A nanobody against a Barwin-related endoglucanase

The surface covered by this nanobody lay on a Barwin-related endoglucanase from Cordycipitaceae fungi. It consisted mostly of strands and loops, with aromatic side chains set among glycines.

Target sequence: MHFTVFAVFAAAVVHAGHATYFEPNGNAGACGWDISNDVWAVALPPQAWDNGAHCGKGIKIKSNGKTLDGYIADLCAEGCASDQVDLTRGFFQQFSPLSAGKIVVDWSY

Starting nanobody: QLQLVESGGGLVQAGGSMRLSCAASRNIEDYVMGWHRQAPGKQRELVAKIIFPFIEYADSVKGRFTISRDNTKNTVYLQMNSLKVEDTAVYYCAALKILSKETYWGQGTQVTVSS

Computed backbone of the complex, before any changes:
């Protein structure tokens, strides 16, 4: 009996763009649960939202050679460019002081 | 409707440990599972939630409590170590279906920590 297992790896699409920060203040995000400011959560731009299909999934954020994993919890319905993700305050602070406001990132699922 | 049944509560001395269980009536893979507690005279507060594999804890329990989930048993656990009198509360299991914003609650289990 010959058994061949094919591992199909979907190549990760890397999105070159920007990150801003937001303060959900314990309010519910578009994925449905309350989000504190200090967790490592991400709001997606509308073009990446895909009807919430990414909710609760991991997302990699890279800036200046530092790569950290967060999770998708919200939709940035207004104010995010198509290449922009919005990080909770606590997650943004892992990459940059808040005073920067907007930073260059690569991101991928 | 999703039904949640908590178990494992009771009386324990300060410094002790206790494990709570929450059995769900069906598959919980599409839910954010969590534990909340309500002490006498206080509002219900989040203790821990799991958006597998991501976990969030209230600051008051970090390092002492551990949430876990076994999807094959549709069960969520709360391991509580180094218990304090302040942890005395009714503990509720909660499930939120992703995107729905509706939370399902169990009936609660009493945890009493004596000095």
């Amino acid at each position: 009996m010959h058994f061949t297992v094919f591992a199909v790896f979907a190549a990760a699409v890397v999105h070159a763009g920007h990150a801003t920060y937001f303060e959900p203040n314990g309010n519910a995000g578009a994925c449905g649960w309350d989000i504190s400011n200090d967790v490592w959560a991400v709001a997606l731009p509308p073009q990446a939202w895909d009807n919430g299909a990414h909710c609760g999934k991991g997302i990699k954020i890279k800036s200046n050679g530092k790569t950290l994993d967060g999770y998708i919890a919200d939709l940035c319905a207004e104010g995010c460019a198509s290449d922009q993700v919005d990080l909770t305050r606590g997650f943004f602070q892992q990459f940059s002081p808040l005073s920067a406001g907007k930073i260059v990132v690569d991101w991928s699922y | 409707q999703l039904q949640l049944v908590e178990s494992g509560g009771g009386l324990v001395q300060a410094g002790g440990s206790m494990r709570l269980s929450c059995a769900a009536s069906r598959n919980i893979e599409d839910y954010v599972m969590g534990w909340h507690r309500q002490a006498p005279g206080k509002q219900r507060e989040l203790v821990a939630k799991i958006i597998f594999p991501f976990i969030e804890y209230a600051d008051s329990v970090k390092g002492r409590f551990t949430i876990s989930r076994d999807n094959t048993k549709n069960t969520v656990y709360l391991q509580m170590n180094s218990l304090k009198v302040e942890d005395t509360a009714v503990y509720y299991c909660a499930a939120l279906k992703i995107l729905s914003k509706e939370t399902y609650w169990g009936q609660g289990t009493q945890v009493t920590v004596s000095s």

All structures and binding effects here were computed, not measured. Numbering runs sequentially along each chain rather than by an antibody scheme. Each step made substitutions in the parent, meaning the best binder so far, and was judged against it.

Step 1 changed Phe52 to His in CDR2 and Lys101 to Tyr in CDR3. Phe52 had grazed target Gly56, and Lys101 had rested on target Gly32. The thing to know about this pair is that it left the predicted interaction about the same, so the parent stayed. Both replacements kept those contacts, suggesting some tolerance here.

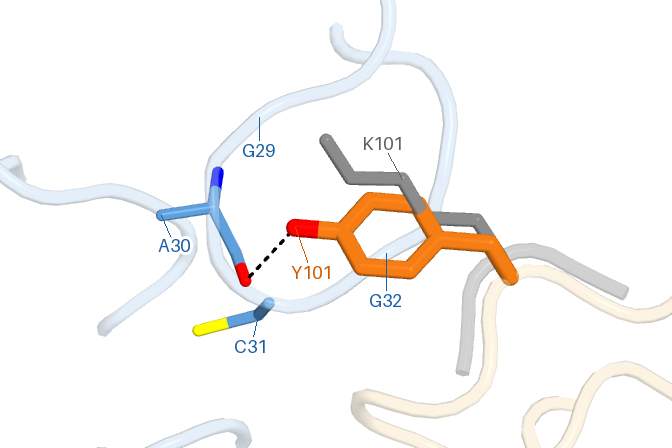
Lys101 to Tyr beside target Gly29 through Gly32, with the old side chain gray, the new one orange and the target blue. Throughout, dashed lines are the polar contacts of just the one model drawn; the text goes by what most predictions agree on, which may be fewer bonds.

Step 2 changed Glu29 to Asp in CDR1 and Leu96 to Val in CDR3. Glu29 had no lasting contact, while Leu96 had lain against target Gly32 and Trp33. With both applied, predicted binding went up, and this became the parent. Asp29 stayed free and Val96 touched only Trp33. A shorter side chain may have fitted better beside the ring, though neither substitution was tested alone.

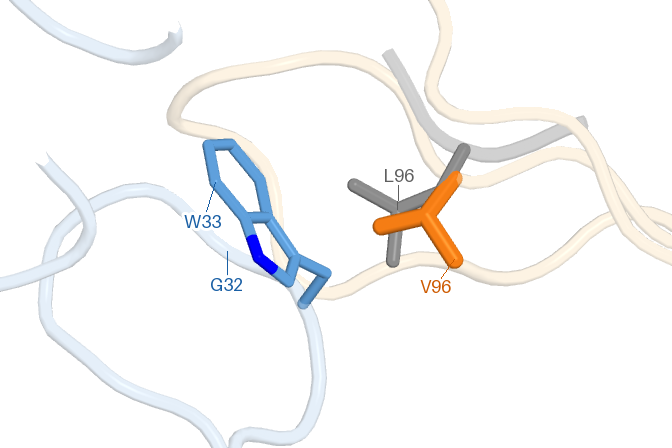
Leu96 to Val beside target Gly32 and Trp33.

Step 3 changed Lys49 to Arg and Phe54 to Met, both in CDR2. Lys49 had hydrogen-bonded to the backbone of target Asp34, and Phe54 had covered target Gly58, Gly70 and Tyr71. This variant was one to drop, predicted to bind worse. Arg49 kept the bond, adding a salt bridge to Asp34 and packing against target Trp33, but Met54 reached only Tyr71 and binder Ile98 left Trp33. The lost packing perhaps outweighed the gains.

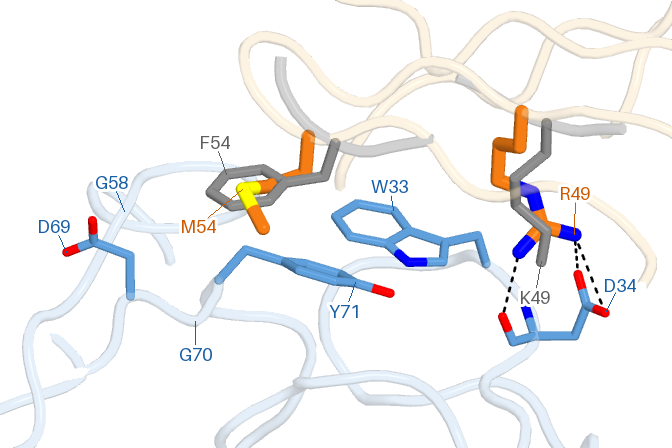
Lys49 to Arg and Phe54 to Met among target Trp33, Asp34, Gly58 and Tyr71.

Step 4 changed Glu56 to Leu in CDR2 and Val96 back to Leu. Glu56 had hydrogen-bonded to target Ser36 and touched target Val39, while Val96 had met target Trp33. The modelled grip loosened sharply, and no reliable binding geometry emerged. Leucine had been accommodated at position 96 before, so suspicion fell mainly on losing the polar glutamate.

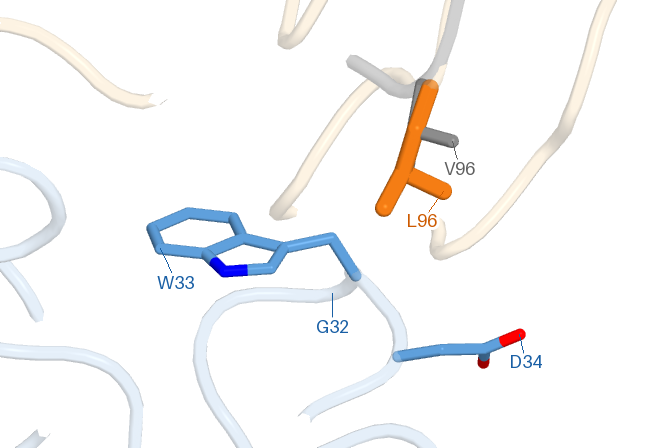
Val96 to Leu, overlaid on the parent's pose, near target Gly32, Trp33 and Asp34.

Step 5 changed Glu56 to Gln, beside target Ser36 and Val39, and Leu99 to Ile in CDR3. Leu99 had made a backbone-to-backbone hydrogen bond with target Cys31 and nestled against target Gly52 and Cys55. This form was predicted to grip far less tightly and could not be placed with confidence. Either the lost charge or the shifted branching may have mattered.

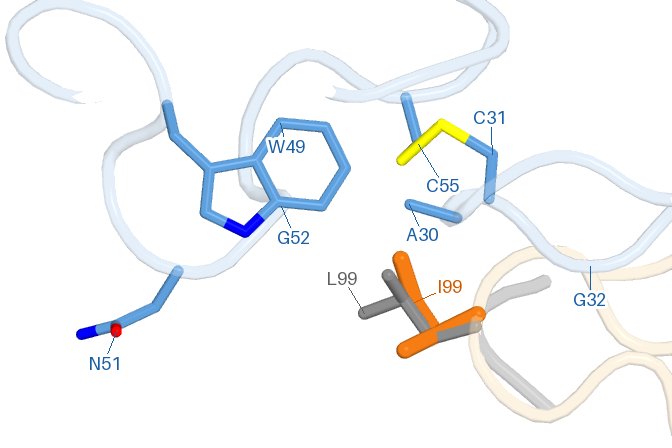
Leu99 to Ile, overlaid on the parent's pose, near target Cys31, Trp49, Gly52 and Cys55.

Step 6 changed Glu56 to Tyr and Leu99 to Tyr, facing those same target patches. The point to note is that the predicted interaction weakened greatly. The binder's placement was uncertain, but the rings may have been too bulky.

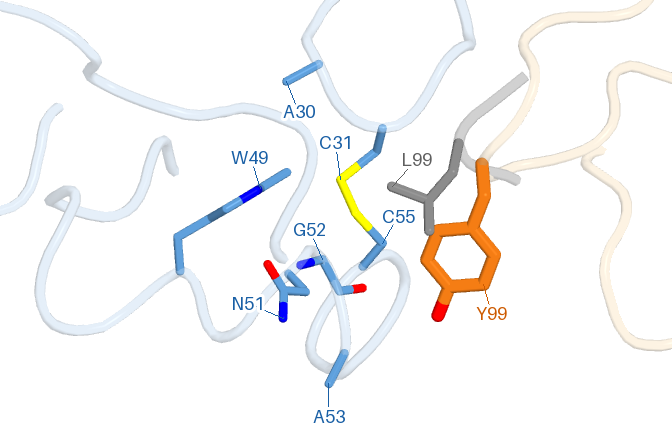
Leu99 to Tyr, overlaid on the parent's pose, near target Cys31, Trp49, Gly52 and Cys55.

Step 7 changed Ile98 to Tyr and Lys101 to Thr in CDR3. Ile98 had leaned on target Trp33, and Lys101 on target Ala28 and Gly32. With both applied, expected binding fell steeply. No dependable complex showed why, although threonine lacks lysine's reach.

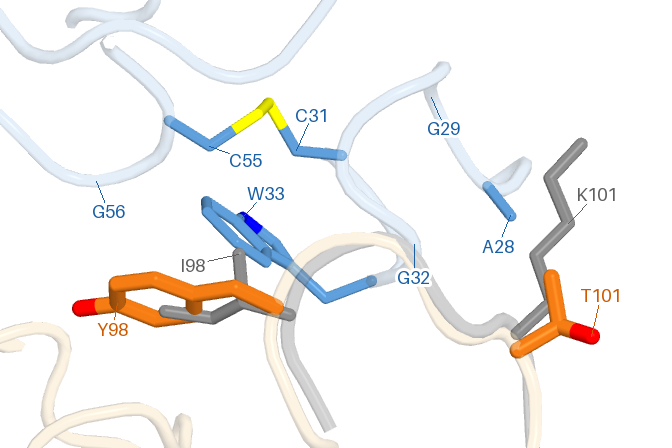
Ile98 to Tyr and Lys101 to Thr near target Ala28, Gly32, Trp33 and Cys55.

Step 8 changed Lys49 to Asn and Ile51 to Leu in CDR2. Lys49 had bonded to target Asp34, and Ile51 had spanned target Trp33 and Tyr71. The variant was discarded, predicted to bind far worse. Asn49 only brushed Asp34, Leu51 lost Tyr71, and binder Asp59 sat near the like-charged target Asp38. Lost contacts and repulsion plausibly both contributed.

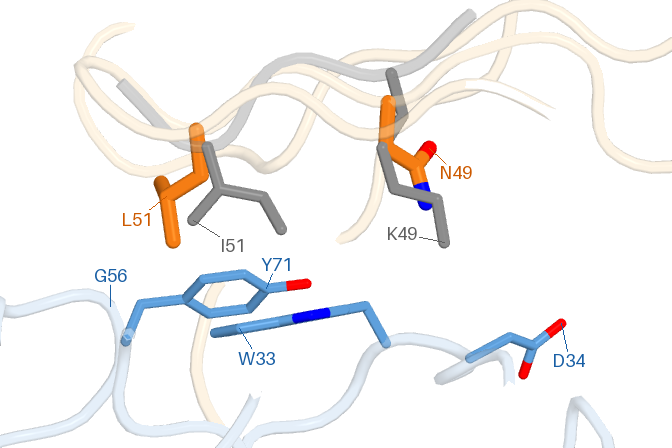
Lys49 to Asn and Ile51 to Leu near target Trp33, Asp34 and Tyr71.

Step 9 changed Phe52 to Gly and Ile55 to Thr in CDR2. Phe52 had skimmed target Gly56, and Ile55 had no regular partner. The predicted grip tightened, making this the parent. Neither new residue held a contact, but binder Glu56 now hydrogen-bonded to target Tyr71. The benefit may have been indirect, with the loop settling differently.

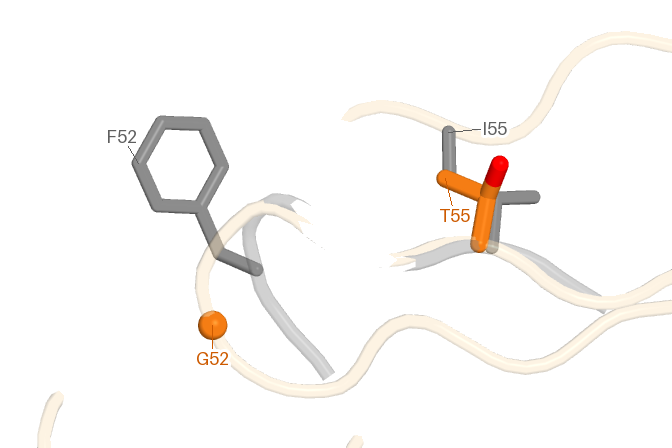
Phe52 to Gly and Ile55 to Thr, with no target residue close enough to draw.

Step 10 changed Lys49 to Asn and Leu99 to Asp. Lys49 had reached the target's Asp34 backbone, while Leu99 had bonded to target Cys31 and sat among target Trp49, Gly52 and Cys55. This form gripped far less tightly in the prediction, with no settled orientation. Burying a carboxylate in that nonpolar patch would probably be costly, as would shortening residue 49.

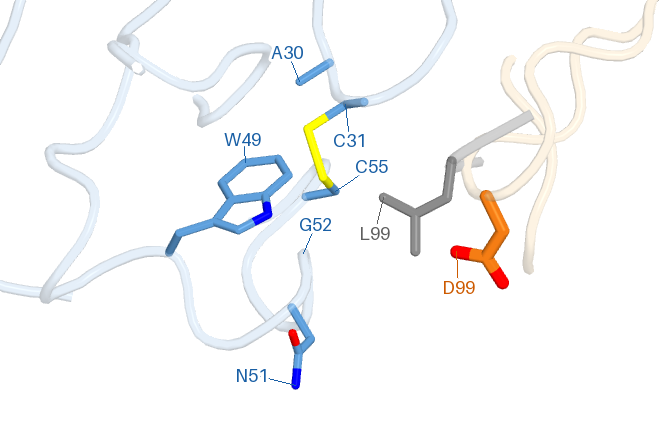
Leu99 to Asp, overlaid on the parent's pose, near target Cys31, Trp49, Gly52 and Cys55.

Step 11 changed Ile51 to Glu and, in CDR3, Lys97 to Met. Ile51 had bridged target Trp33 and Tyr71, whereas Lys97 had scarcely met target Cys31. The thing to know is that the computed interaction became much weaker. No trustworthy arrangement emerged, and a charge between the aromatic rings seemed the likelier cause.

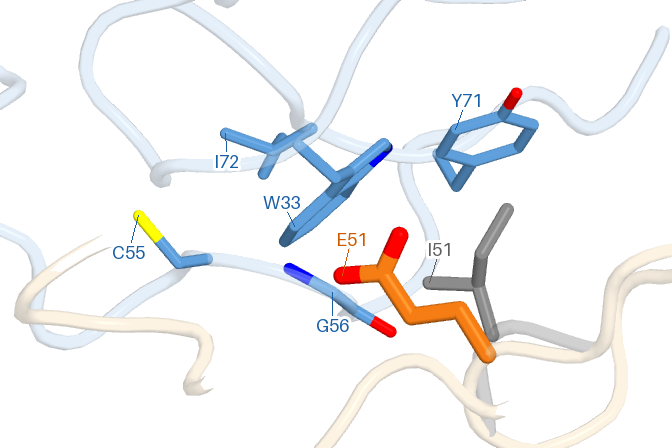
Ile51 to Glu, overlaid on the parent's pose, near target Trp33 and Tyr71.

Step 12 changed Val32 to Trp in CDR1 and Ser100 to Lys in CDR3. Val32 had touched target Trp33, and Ser100 had no stable contact. With these applied, predicted binding dropped a long way. The docking was unclear, but a large indole could have crowded Trp33.

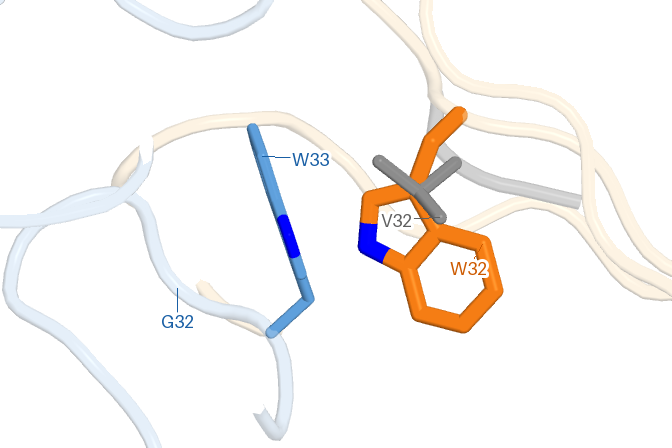
Val32 to Trp beside target Gly32 and Trp33.

Step 13 changed Ile98 to Val and Leu99 to Ile. Ile98 had contacted target Trp33, and Leu99 target Cys31, Trp49, Gly52 and Cys55. This variant was set aside, expected to bind far worse. Val98 gained Cys55 as Ile99 lost it, while binder Val96 left Trp33 and binder Lys101 left target Ala28. Small changes in shape apparently spread along CDR3.

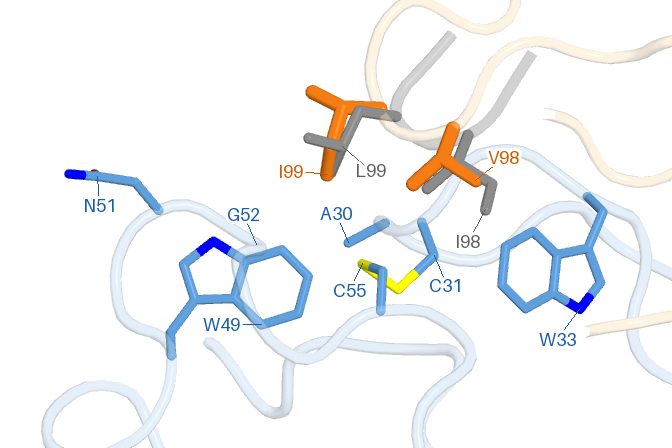
Ile98 to Val and Leu99 to Ile near target Trp33, Trp49, Gly52 and Cys55.

Step 14 changed Ile51 to Met and Glu56 to Ala. Ile51 had packed against target Trp33 and Tyr71, while Glu56 had bonded to that tyrosine and touched target Val39. The modelled grip loosened greatly, leaving no convincing complex. Both substitutions may have undermined the hold on Tyr71.

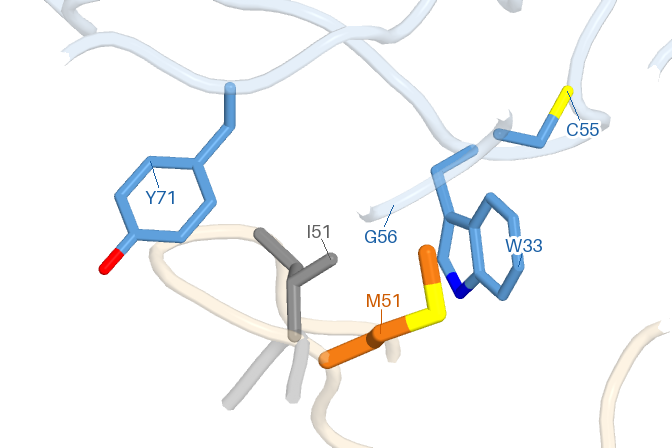
Ile51 to Met near target Trp33 and Tyr71.

Step 15 changed Phe54 to Ile and Val96 to Glu. Phe54 had lain across target Gly58, Gly70 and Tyr71, and Val96 against target Trp33. This form was computed to grip much less tightly, and its position was unresolved. Likely costs were losing a flat ring over the glycines and putting a charge beside Trp33.

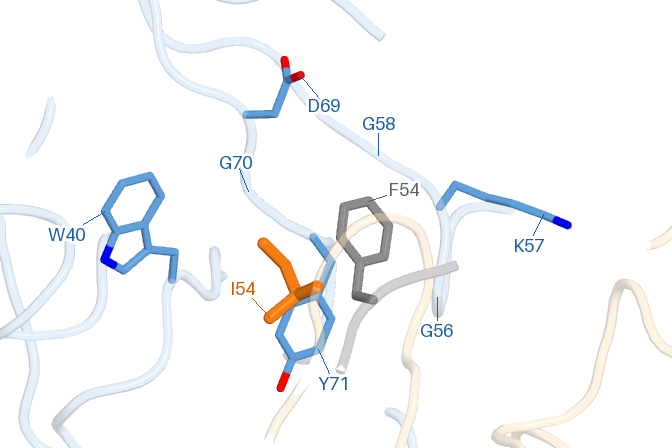
Phe54 to Ile near target Gly58, Gly70 and Tyr71.

Step 16 changed Val32 to Ala and Ile98 to Tyr. Both old residues had touched target Trp33. The point to note is that the predicted interaction strengthened, and this became the parent. Both replacements kept Trp33, and Tyr98 extended to target Cys55 and Gly56. Binder Val96 gained target Gly32, while binder Leu99 lost Cys55. Since Tyr98 also appeared in step 7, its value probably depended on room left by Ala32, on keeping Lys101, or both.

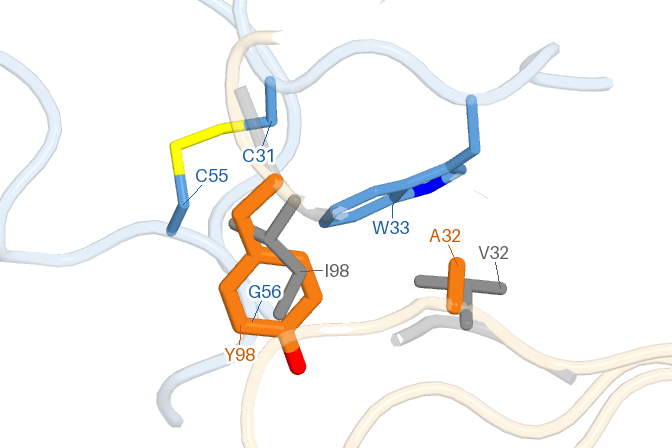
Val32 to Ala and Ile98 to Tyr near target Trp33, Cys55 and Gly56.

Step 17 changed Phe54 to Met and Tyr98 to Phe. Phe54 had covered target Gly58 and Tyr71, and Tyr98 target Trp33, Cys55 and Gly56. With both applied, predicted binding went far down, without a reliable structure. Met54 had also accompanied a loss in step 3, so the missing hydroxyl could not be singled out.

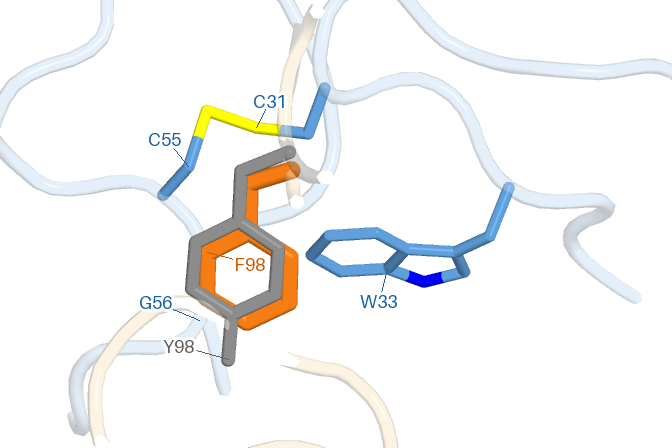
Tyr98 to Phe near target Trp33, Cys55 and Gly56.

Step 18 changed Ile51 to Ala and Phe54 to Tyr. Ile51 had met target Trp33 and Tyr71, and Phe54 target Gly58 and Tyr71. The variant was dropped, predicted to bind far worse, with no clear placement. Alanine may have left a cavity, or the added hydroxyl may have fitted poorly.

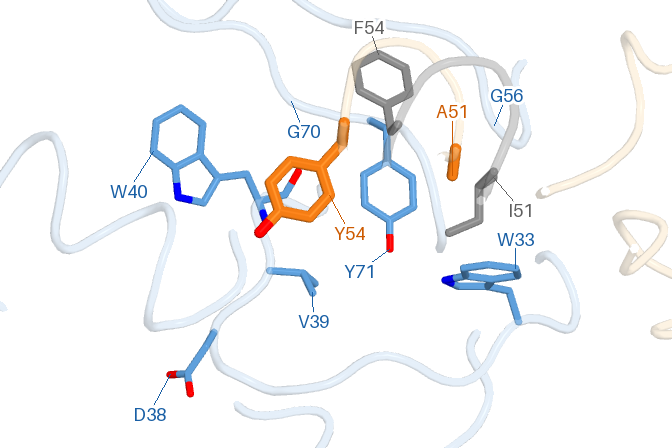
Ile51 to Ala and Phe54 to Tyr near target Trp33, Gly70 and Tyr71.

The best design came from step 16, carrying Glu29 to Asp, Val32 to Ala, Phe52 to Gly, Ile55 to Thr, Leu96 to Val and Ile98 to Tyr. It ranked far above the start in predicted binding, with moderate confidence in its modelled interface.

Final nanobody: QLQLVESGGGLVQAGGSMRLSCAASRNIDDYAMGWHRQAPGKQRELVAKIIGPFTEYADSVKGRFTISRDNTKNTVYLQMNSLKVEDTAVYYCAAVKYLSKETYWGQGTQVTVSS

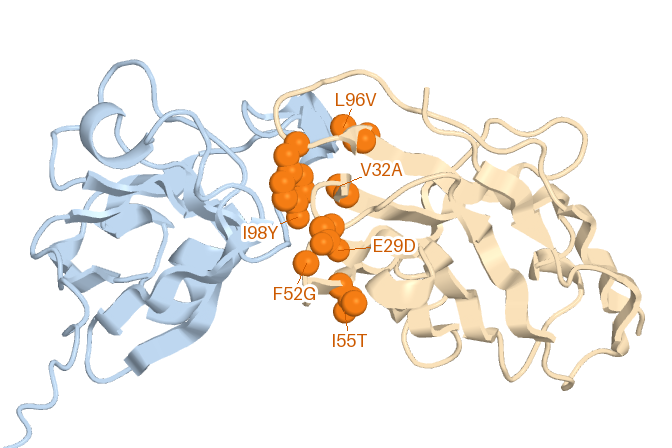
The whole final complex, with the target pale blue, the binder pale orange and side chains that differ from the start as orange spheres.

The predictions favored surrounding target Trp33 with a small residue at binder position 32, isoleucine at 51 and tyrosine at 98, with a compact valine nearby at 96. Target Tyr71 was best served by binder Ile51, the flat ring of Phe54 and a hydrogen bond from Glu56. Binder Lys49 supplied a long donor to the target's Asp34 backbone, Leu99 paired with the target's Cys31 backbone while packing against its Trp49 and Gly52, and Lys101 lay along target Ala28 and Gly32.

The predictions disfavored variants with acidic residues at binder positions 51, 96 or 99, great bulk at 32, a short side chain at 49, or any tested replacement of Ile51, Phe54, Glu56 or Leu99, however conservative. Because substitutions came in pairs, each single-position preference remained an inference.